Client: A glutamate on one of the target's helices meets both a tyrosine and a lysine of my starting minibinder. The target is a Nudix hydrolase from Cyanobacteriota.

Target sequence: MGKQRIRPIALGLIEHQGHVFVSQGNDSASGEVFYRFPGGGIDFGESSIDALKREFQEELQADLTNVEYLACLENIFTCHGKSGHELIQLFRCDFVDQGFYDVNKVYTLLEGKDKHNAIWIPIEQIRPEGLNLVPKTCHPYVHASWDKNAT

Starting binder, 84 residues: NKKVKEVQKAIEELYAAYEKGQRAIKQELAEKIEKAEKELGGEEQEKRIAELKEEASQKLQELEVAFIRIYNPLKNLEQEYKAQ

Structure prediction before any mutation:
């Protein structure tokens, strides 16, 4: 008897020069490439902000600053034949280490024993026929963040 | 501005090359899957098709990285020239 759970997740939206920082992944069943904001599960007894900071340390060895709560997003999906349900605490934030702000560099994101590319993607390419940032419900916050900084 | 138009043309050419690369990878995958379906059956066929899909996914990931790495400097130049 498997457990179906709603997973609380913390994700960090970092914007720089019309780009957002994301990890690159693929759906092994379809072969399609997708992108996600870095972060991960919130542990029992852990605040969303502490989870966000811990996950960035684990995945990127990076400290965060200017952490601002944006929203709670709901993500209900099927992947690899299994149902998933996430509540995502989305934060806007910045890296402390300026070495992360090279929009042309490919960084490494660690997820357990797996390694993923982490890169800056241009916000204007996040669209239906463009780069696949998931979940789609985060898109209004990506464009709103870019517009706020551009004005 | 002549410099803005030159950069915009380079971006258009980049996107065309990217789309061509995507089509080539997907076409190669389709051809290899068709071959596997003709030559293999059962569990062996399923395993081979999964391997082919993973290979194509890795190529697509590399292609998207290459696109972004060329696109980003070009967009920065475009913005710089527009501000002049």
């Amino acid at each position: 008897m498997g457990k179906q759970r709603i997973r609380p997740i913390a994700l960090g939206l970092i914007e720089h020069q019309g780009h957002v920082f994301v990890s690159q992944g693929n759906d092994s069943a379809s072969g399609e490439v997708f992108y996600r904001f870095p972060g991960g599960g919130i542990d029992f007894g852990e605040s969303s902000i502490d989870a966000l900071k811990r996950e960035f340390q684990e995945e990127l060895q990076a400290d965060l600053t200017n952490v601002e709560y944006l929203a709670c997003l709901e993500n209900i999906f099927t992947c690899h034949g299994k149902s998933g349900h996430e509540l995502i605490q989305l934060f806007r934030c910045d890296f402390v280490d300026q070495g992360f702000y090279d929009v042309n560099k490919v960084y490494t994101l660690l997820e357990g024993k797996d390694k993923h590319n982490a890169i800056w993607i241009p916000i204007e390419q996040i669209r239906p026929e463009g780069l696949n940032l998931v979940p789609k419900t985060c898109h209004p916050y990506v464009h709103a963040s870019w517009d706020k900084n551009a004005t | 501005n002549k410099k803005v138009k030159e950069v915009q043309k380079a971006i258009e050419e980049l996107y065309a090359a990217y789309e061509k690369g995507q089509r080539a990878i997907k076409q190669e995958l389709a051809e290899k899957i068709e071959k596997a379906e003709k030559e293999l059956g059962g569990e062996e066929q399923e395993k081979r098709i999964a391997e082919l899909k993973e290979e194509a996914s890795q190529k697509l990931q590399e292609l998207e990285v290459a696109f972004i790495r060329i696109y980003n400097p070009l967009k920065n130049l475009e913005q710089e020239y527009k501000a002049q």

Consultant: That is the target's Glu124, and the binder reaches it with helix 2. Every structure and outcome here comes from a computed prediction of the interface, with nothing measured in a lab.

Client: What does Gln61 to Asn do in the binder's helix 2?

Consultant: The modelled interface deteriorates. Gln61 lies against the target's Gln24 and Val33, and hydrogen-bonds to Asn26 and the Gln24 backbone. The mutant has no reliable placement; Asn, one carbon shorter, may not span the gap.

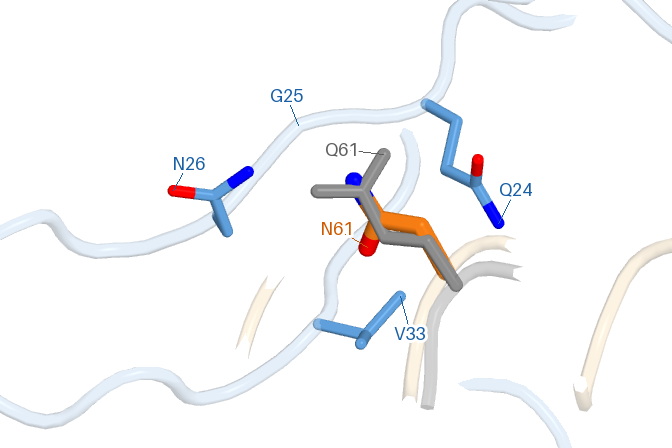
Binder Gln61 to Asn, with the old side chain gray, the new one orange, and target residues including Gln24, Asn26 and Val33 blue. Dashes in these pictures mark polar contacts in a single prediction; some don't hold up in repeat predictions, and the text doesn't count them.

Client: And Gln61 to Thr?

Consultant: Again the modelled interface deteriorates, leaving the binder's position uncertain. Thr can form hydrogen bonds, but is probably too short to reach Gln's partners.

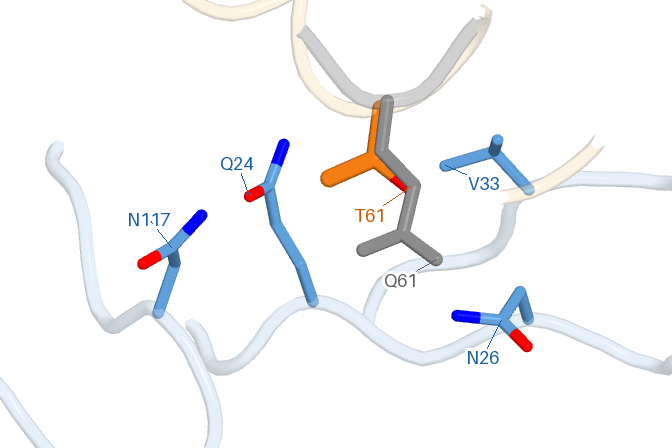
Gln61 to Thr, beside target Gln24, Asn26 and Val33.

Client: How about Asn72 to His, further along that helix?

Consultant: This mutation makes the modelled interface deteriorate. Asn72 hydrogen-bonds to the target's His19 and Val103 backbone. A bulkier ring may not fit that polar arrangement, though its contacts cannot be assigned.

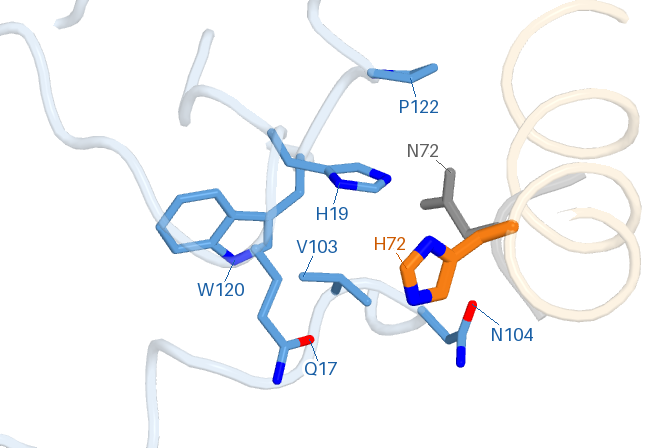
Asn72 to His, near target His19, Val103 and Asn104.

Client: What comes of Arg69 to Glu, also in helix 2?

Consultant: The modelled interface deteriorates, so the start remains the running best. Arg69 only grazes the target's Asn104 and Val106, and the mutant's placement is unsure, so the contacts leave the cost of reversing this charge unexplained.

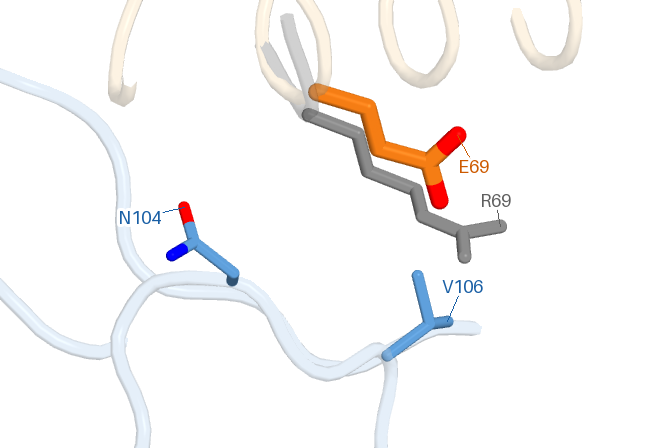
Arg69 to Glu, with target Asn104 and Val106.

Client: What about Glu19 to Val, in the binder's helix 1?

Consultant: The modelled interface improves, and this mutant becomes the running best. Glu19 has no lasting contact, whereas Val brushes the target's loop residue Glu129, and binder Tyr15 now rests on target Arg127. Removing a negative charge near Glu129 plausibly lets helix 1 approach.

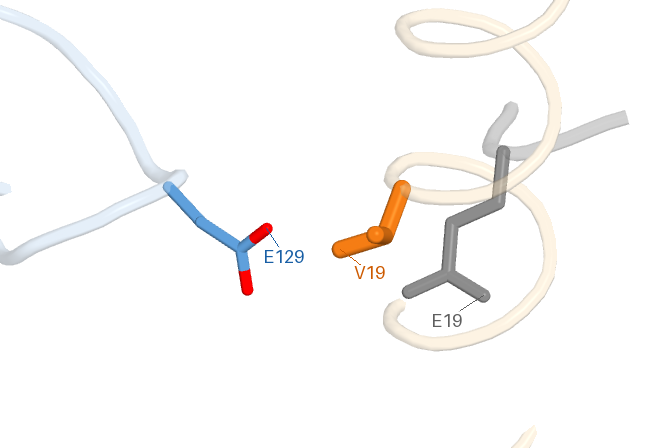
Glu19 to Val, beside target Glu129.

Client: With Val19 carried forward, what does Asn72 to Val do?

Consultant: The modelled interface deteriorates sharply. In the running best, Asn72 hydrogen-bonds to the target's His19 and Asn104. Val's side chain cannot, and no dependable arrangement emerges. Together with the His mutant, this suggests a need for a compact polar group.

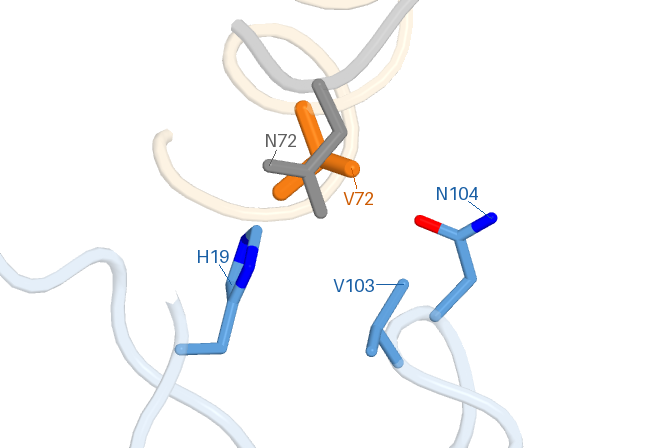
Asn72 to Val, near target His19, Val103 and Asn104.

Client: And its neighbour, Tyr71 to Leu?

Consultant: There is a large deterioration in the modelled interface. Tyr71 lays its ring against the target's Pro122 and Gln125 and hydrogen-bonds to Glu124. Leu lacks both the flat ring and the hydroxyl, and with the mutant's position unresolved, either loss could matter.

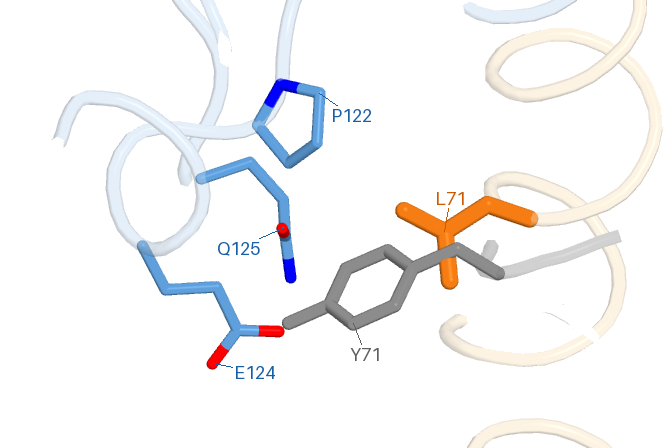
Tyr71 to Leu, with target Pro122, Glu124 and Gln125.

Client: One turn along, how does Lys75 to Asn fare?

Consultant: The modelled interface deteriorates. Lys75 forms a salt bridge with target Glu124, which Asn hardly reaches. The lost bridge need not be the cause, since Asn is also short and a poor helix former.

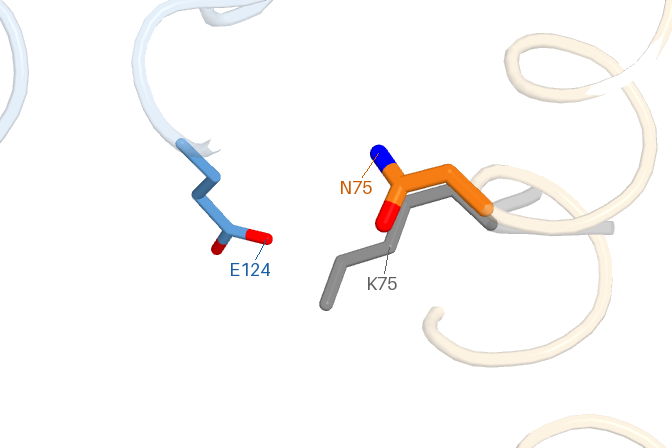
Lys75 to Asn, beside target Glu124.

Client: What happens with Ile68 to Ala in helix 2?

Consultant: The modelled interface deteriorates greatly. Ile68 fills a hydrophobic patch formed by the target's Ile121, Pro122 and Leu131. The mutant cannot be placed with confidence, and Ala's lone methyl presumably leaves that patch uncovered.

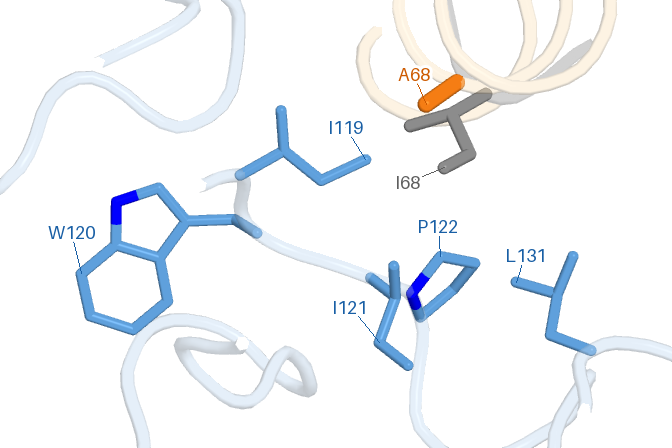
Ile68 to Ala, among target Ile121, Pro122 and Leu131.

Client: What does Gln61 to Thr do now that the binder has Val19?

Consultant: Here the modelled interface deteriorates severely. Gln61 still leans on the target's Gln24 and Val33, while the mutant finds no convincing position. Val19 apparently cannot make up for a short side chain here.

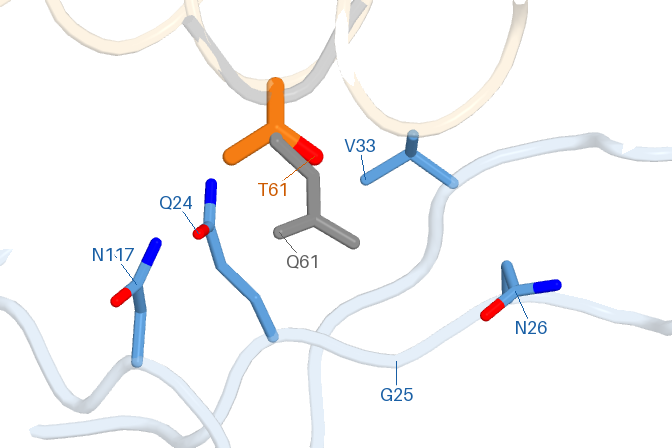
Gln61 to Thr, laid onto the earlier design's pose, near target Gln24, Asn26 and Val33.

Client: And Val65 to Tyr, a turn away?

Consultant: A steep deterioration of the modelled interface follows. Val65 only skims the target's Gln24 and Val106. Tyr's contacts are uncertain, but its ring may be too large: light contact need not mean spare room.

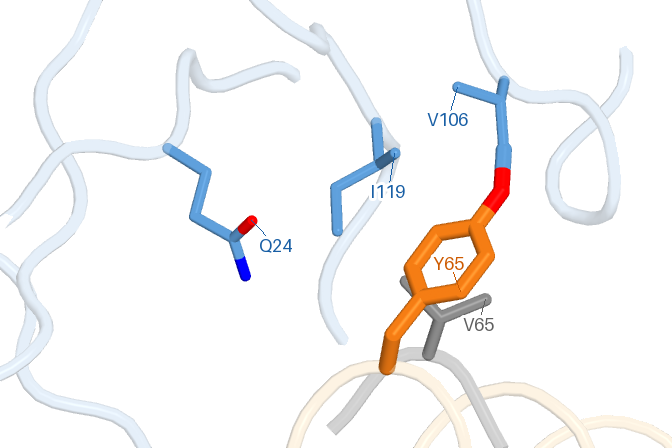
Val65 to Tyr, with target Gln24, Val106 and Ile119.

Client: Back in helix 1, what about Tyr15 to Phe?

Consultant: The modelled interface improves greatly, and Phe15 joins the running best. Tyr rests on target Arg127 alone, while Phe also covers Glu129 and Gly130. Binder Glu12 gains a salt bridge to Arg127, and binder Gln22 a hydrogen bond to the Glu129 backbone. Without a hydroxyl to accommodate, the ring probably sits more snugly on this loop.

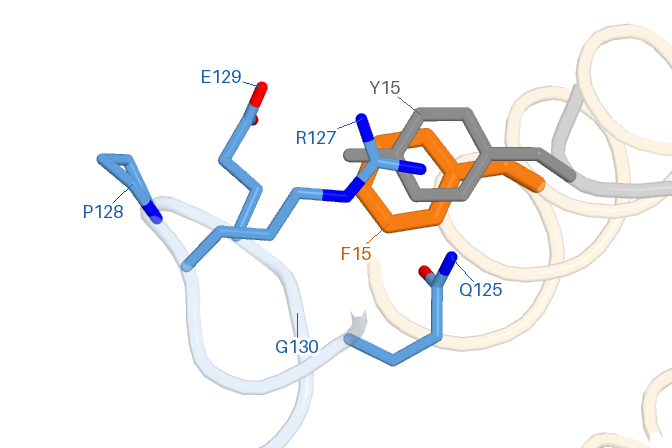
Tyr15 to Phe, beside target Arg127, Glu129 and Gly130.

Client: What does Tyr18 to Leu do on the same helix?

Consultant: It improves the modelled interface and is carried forward. Tyr18 lies against target Gly130, whereas Leu just brushes Glu129. The new bonds from binder Glu12 and Gln22 disappear, as does binder Glu64's packing against target Tyr35. These contacts do not explain the gain.

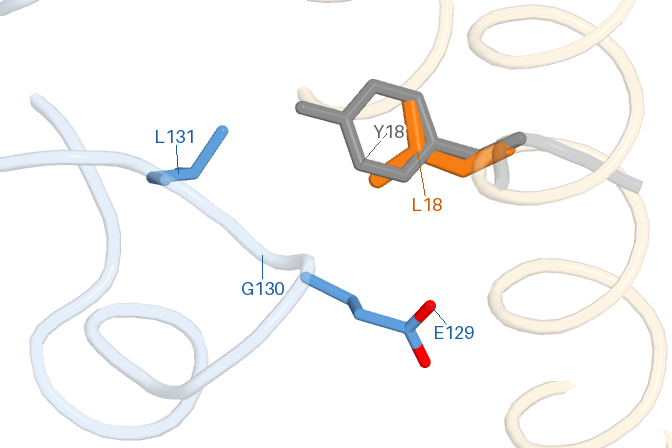
Tyr18 to Leu, near target Glu129, Gly130 and Leu131.

Client: And next door, Val19 to Asp?

Consultant: The modelled interface deteriorates heavily. Val19 sits against target Glu129, but Asp holds no stable contact, and binder Phe15 leaves the target's Arg127, Glu129 and Gly130 for Gln125. Both acids at position 19 trail Val, which suggests repulsion from Glu129.

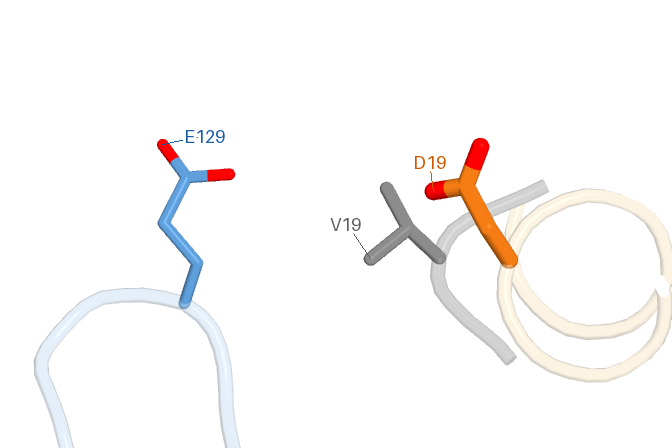
Val19 to Asp, with target Glu129.

Client: In helix 2, how does Glu64 to Trp fare?

Consultant: With Trp, the modelled interface deteriorates sharply. Glu64 hydrogen-bonds to the target's Tyr35 and lies along Leu131. The mutant has no trustworthy placement; the big ring likely crowds the site while giving up that bond.

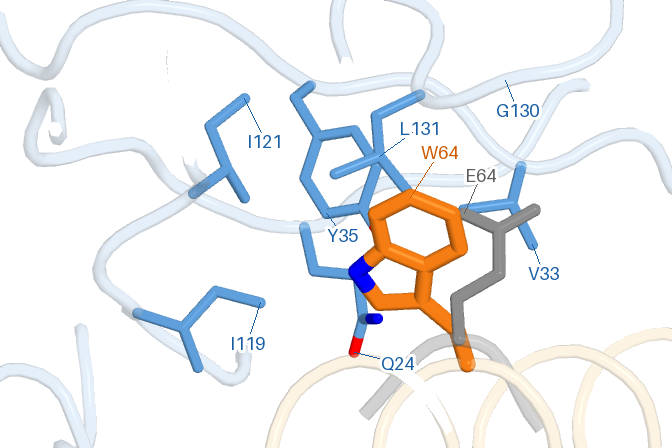
Glu64 to Trp, laid onto the earlier design's pose, among target Val33, Tyr35 and Leu131.

Client: What about Gln61 to Phe?

Consultant: The modelled interface improves, making this mutant the running best. Gln contacts the target's Gln24 and Val33; Phe reaches Gln24, Tyr35, Asn117 and Ile119. Given the Asn and Thr mutants, reach across these strands seems to matter more than polarity. Elsewhere, binder Lys26 meets target Glu32, and binder Ser57 and Arg69 hydrogen-bond to the target backbone at Gly31 and Asn104, respectively. Binder Leu60 loses target Val33, and binder Asn72 its bond to Asn104.

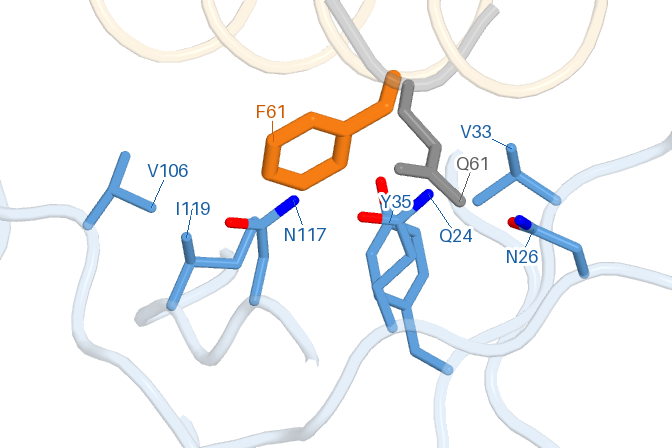
Gln61 to Phe, beside target Gln24, Tyr35, Asn117 and Ile119.

Client: And Lys75 to His?

Consultant: The modelled interface is essentially unchanged, so Lys stays. His makes only glancing contact with target Glu124 in place of the salt bridge. That bridge therefore looks dispensable in this design, and Asn's cost may reflect its shape or the earlier background.

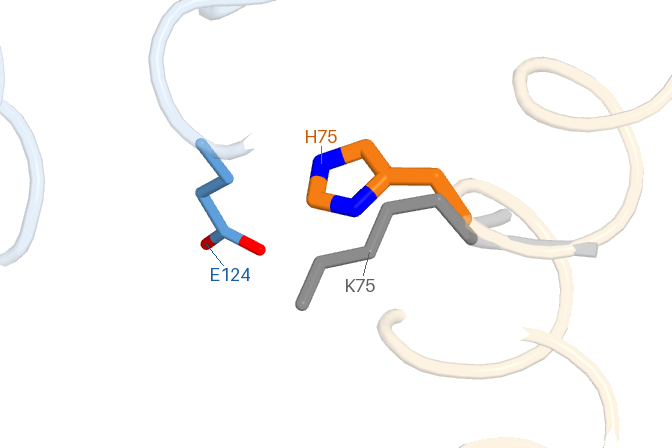
Lys75 to His, near target Glu124.

Client: Which design comes out best overall?

Consultant: The one combining Tyr15 to Phe, Tyr18 to Leu, Glu19 to Val and Gln61 to Phe. Its modelled interface improves greatly on the start and is confidently predicted.

Its sequence: NKKVKEVQKAIEELFAALVKGQRAIKQELAEKIEKAEKELGGEEQEKRIAELKEEASQKLFELEVAFIRIYNPLKNLEQEYKAQ

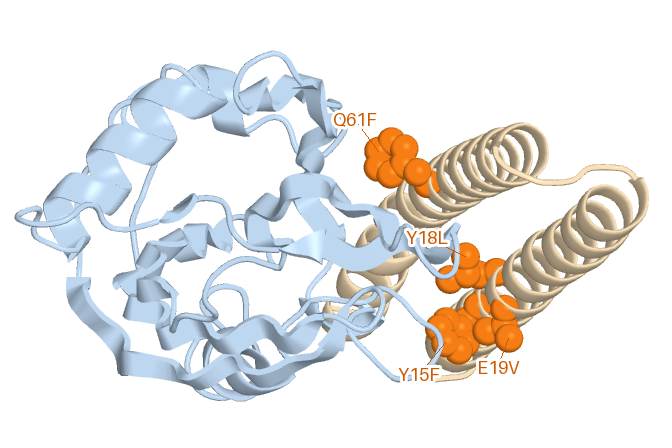
The whole final complex, with the target pale blue, the binder pale orange, and side chains that differ from the start as orange spheres.

Client: So what does this target want from a binder?

Consultant: On binder helix 2, the predictions favor an aromatic ring at 61 over the target's strands, a substantial hydrophobic side chain like Ile68 against the patch around Leu131, and Tyr71 against target Pro122 and Glu124. Polar partners accompany them: binder Glu64 for target Tyr35, and a compact Asn72 for target His19. At binder position 75, Lys and His serve about equally.

On helix 1, they favor nonpolar Phe15 and Val19 against the target loop from Arg127 to Gly130, plus Leu18 for unclear reasons. In the binder, they disfavor acids at 19 and 69, short side chains at 61 and 68, large rings at 64 and 65, Leu at 71, His or Val at 72, and Asn at 75.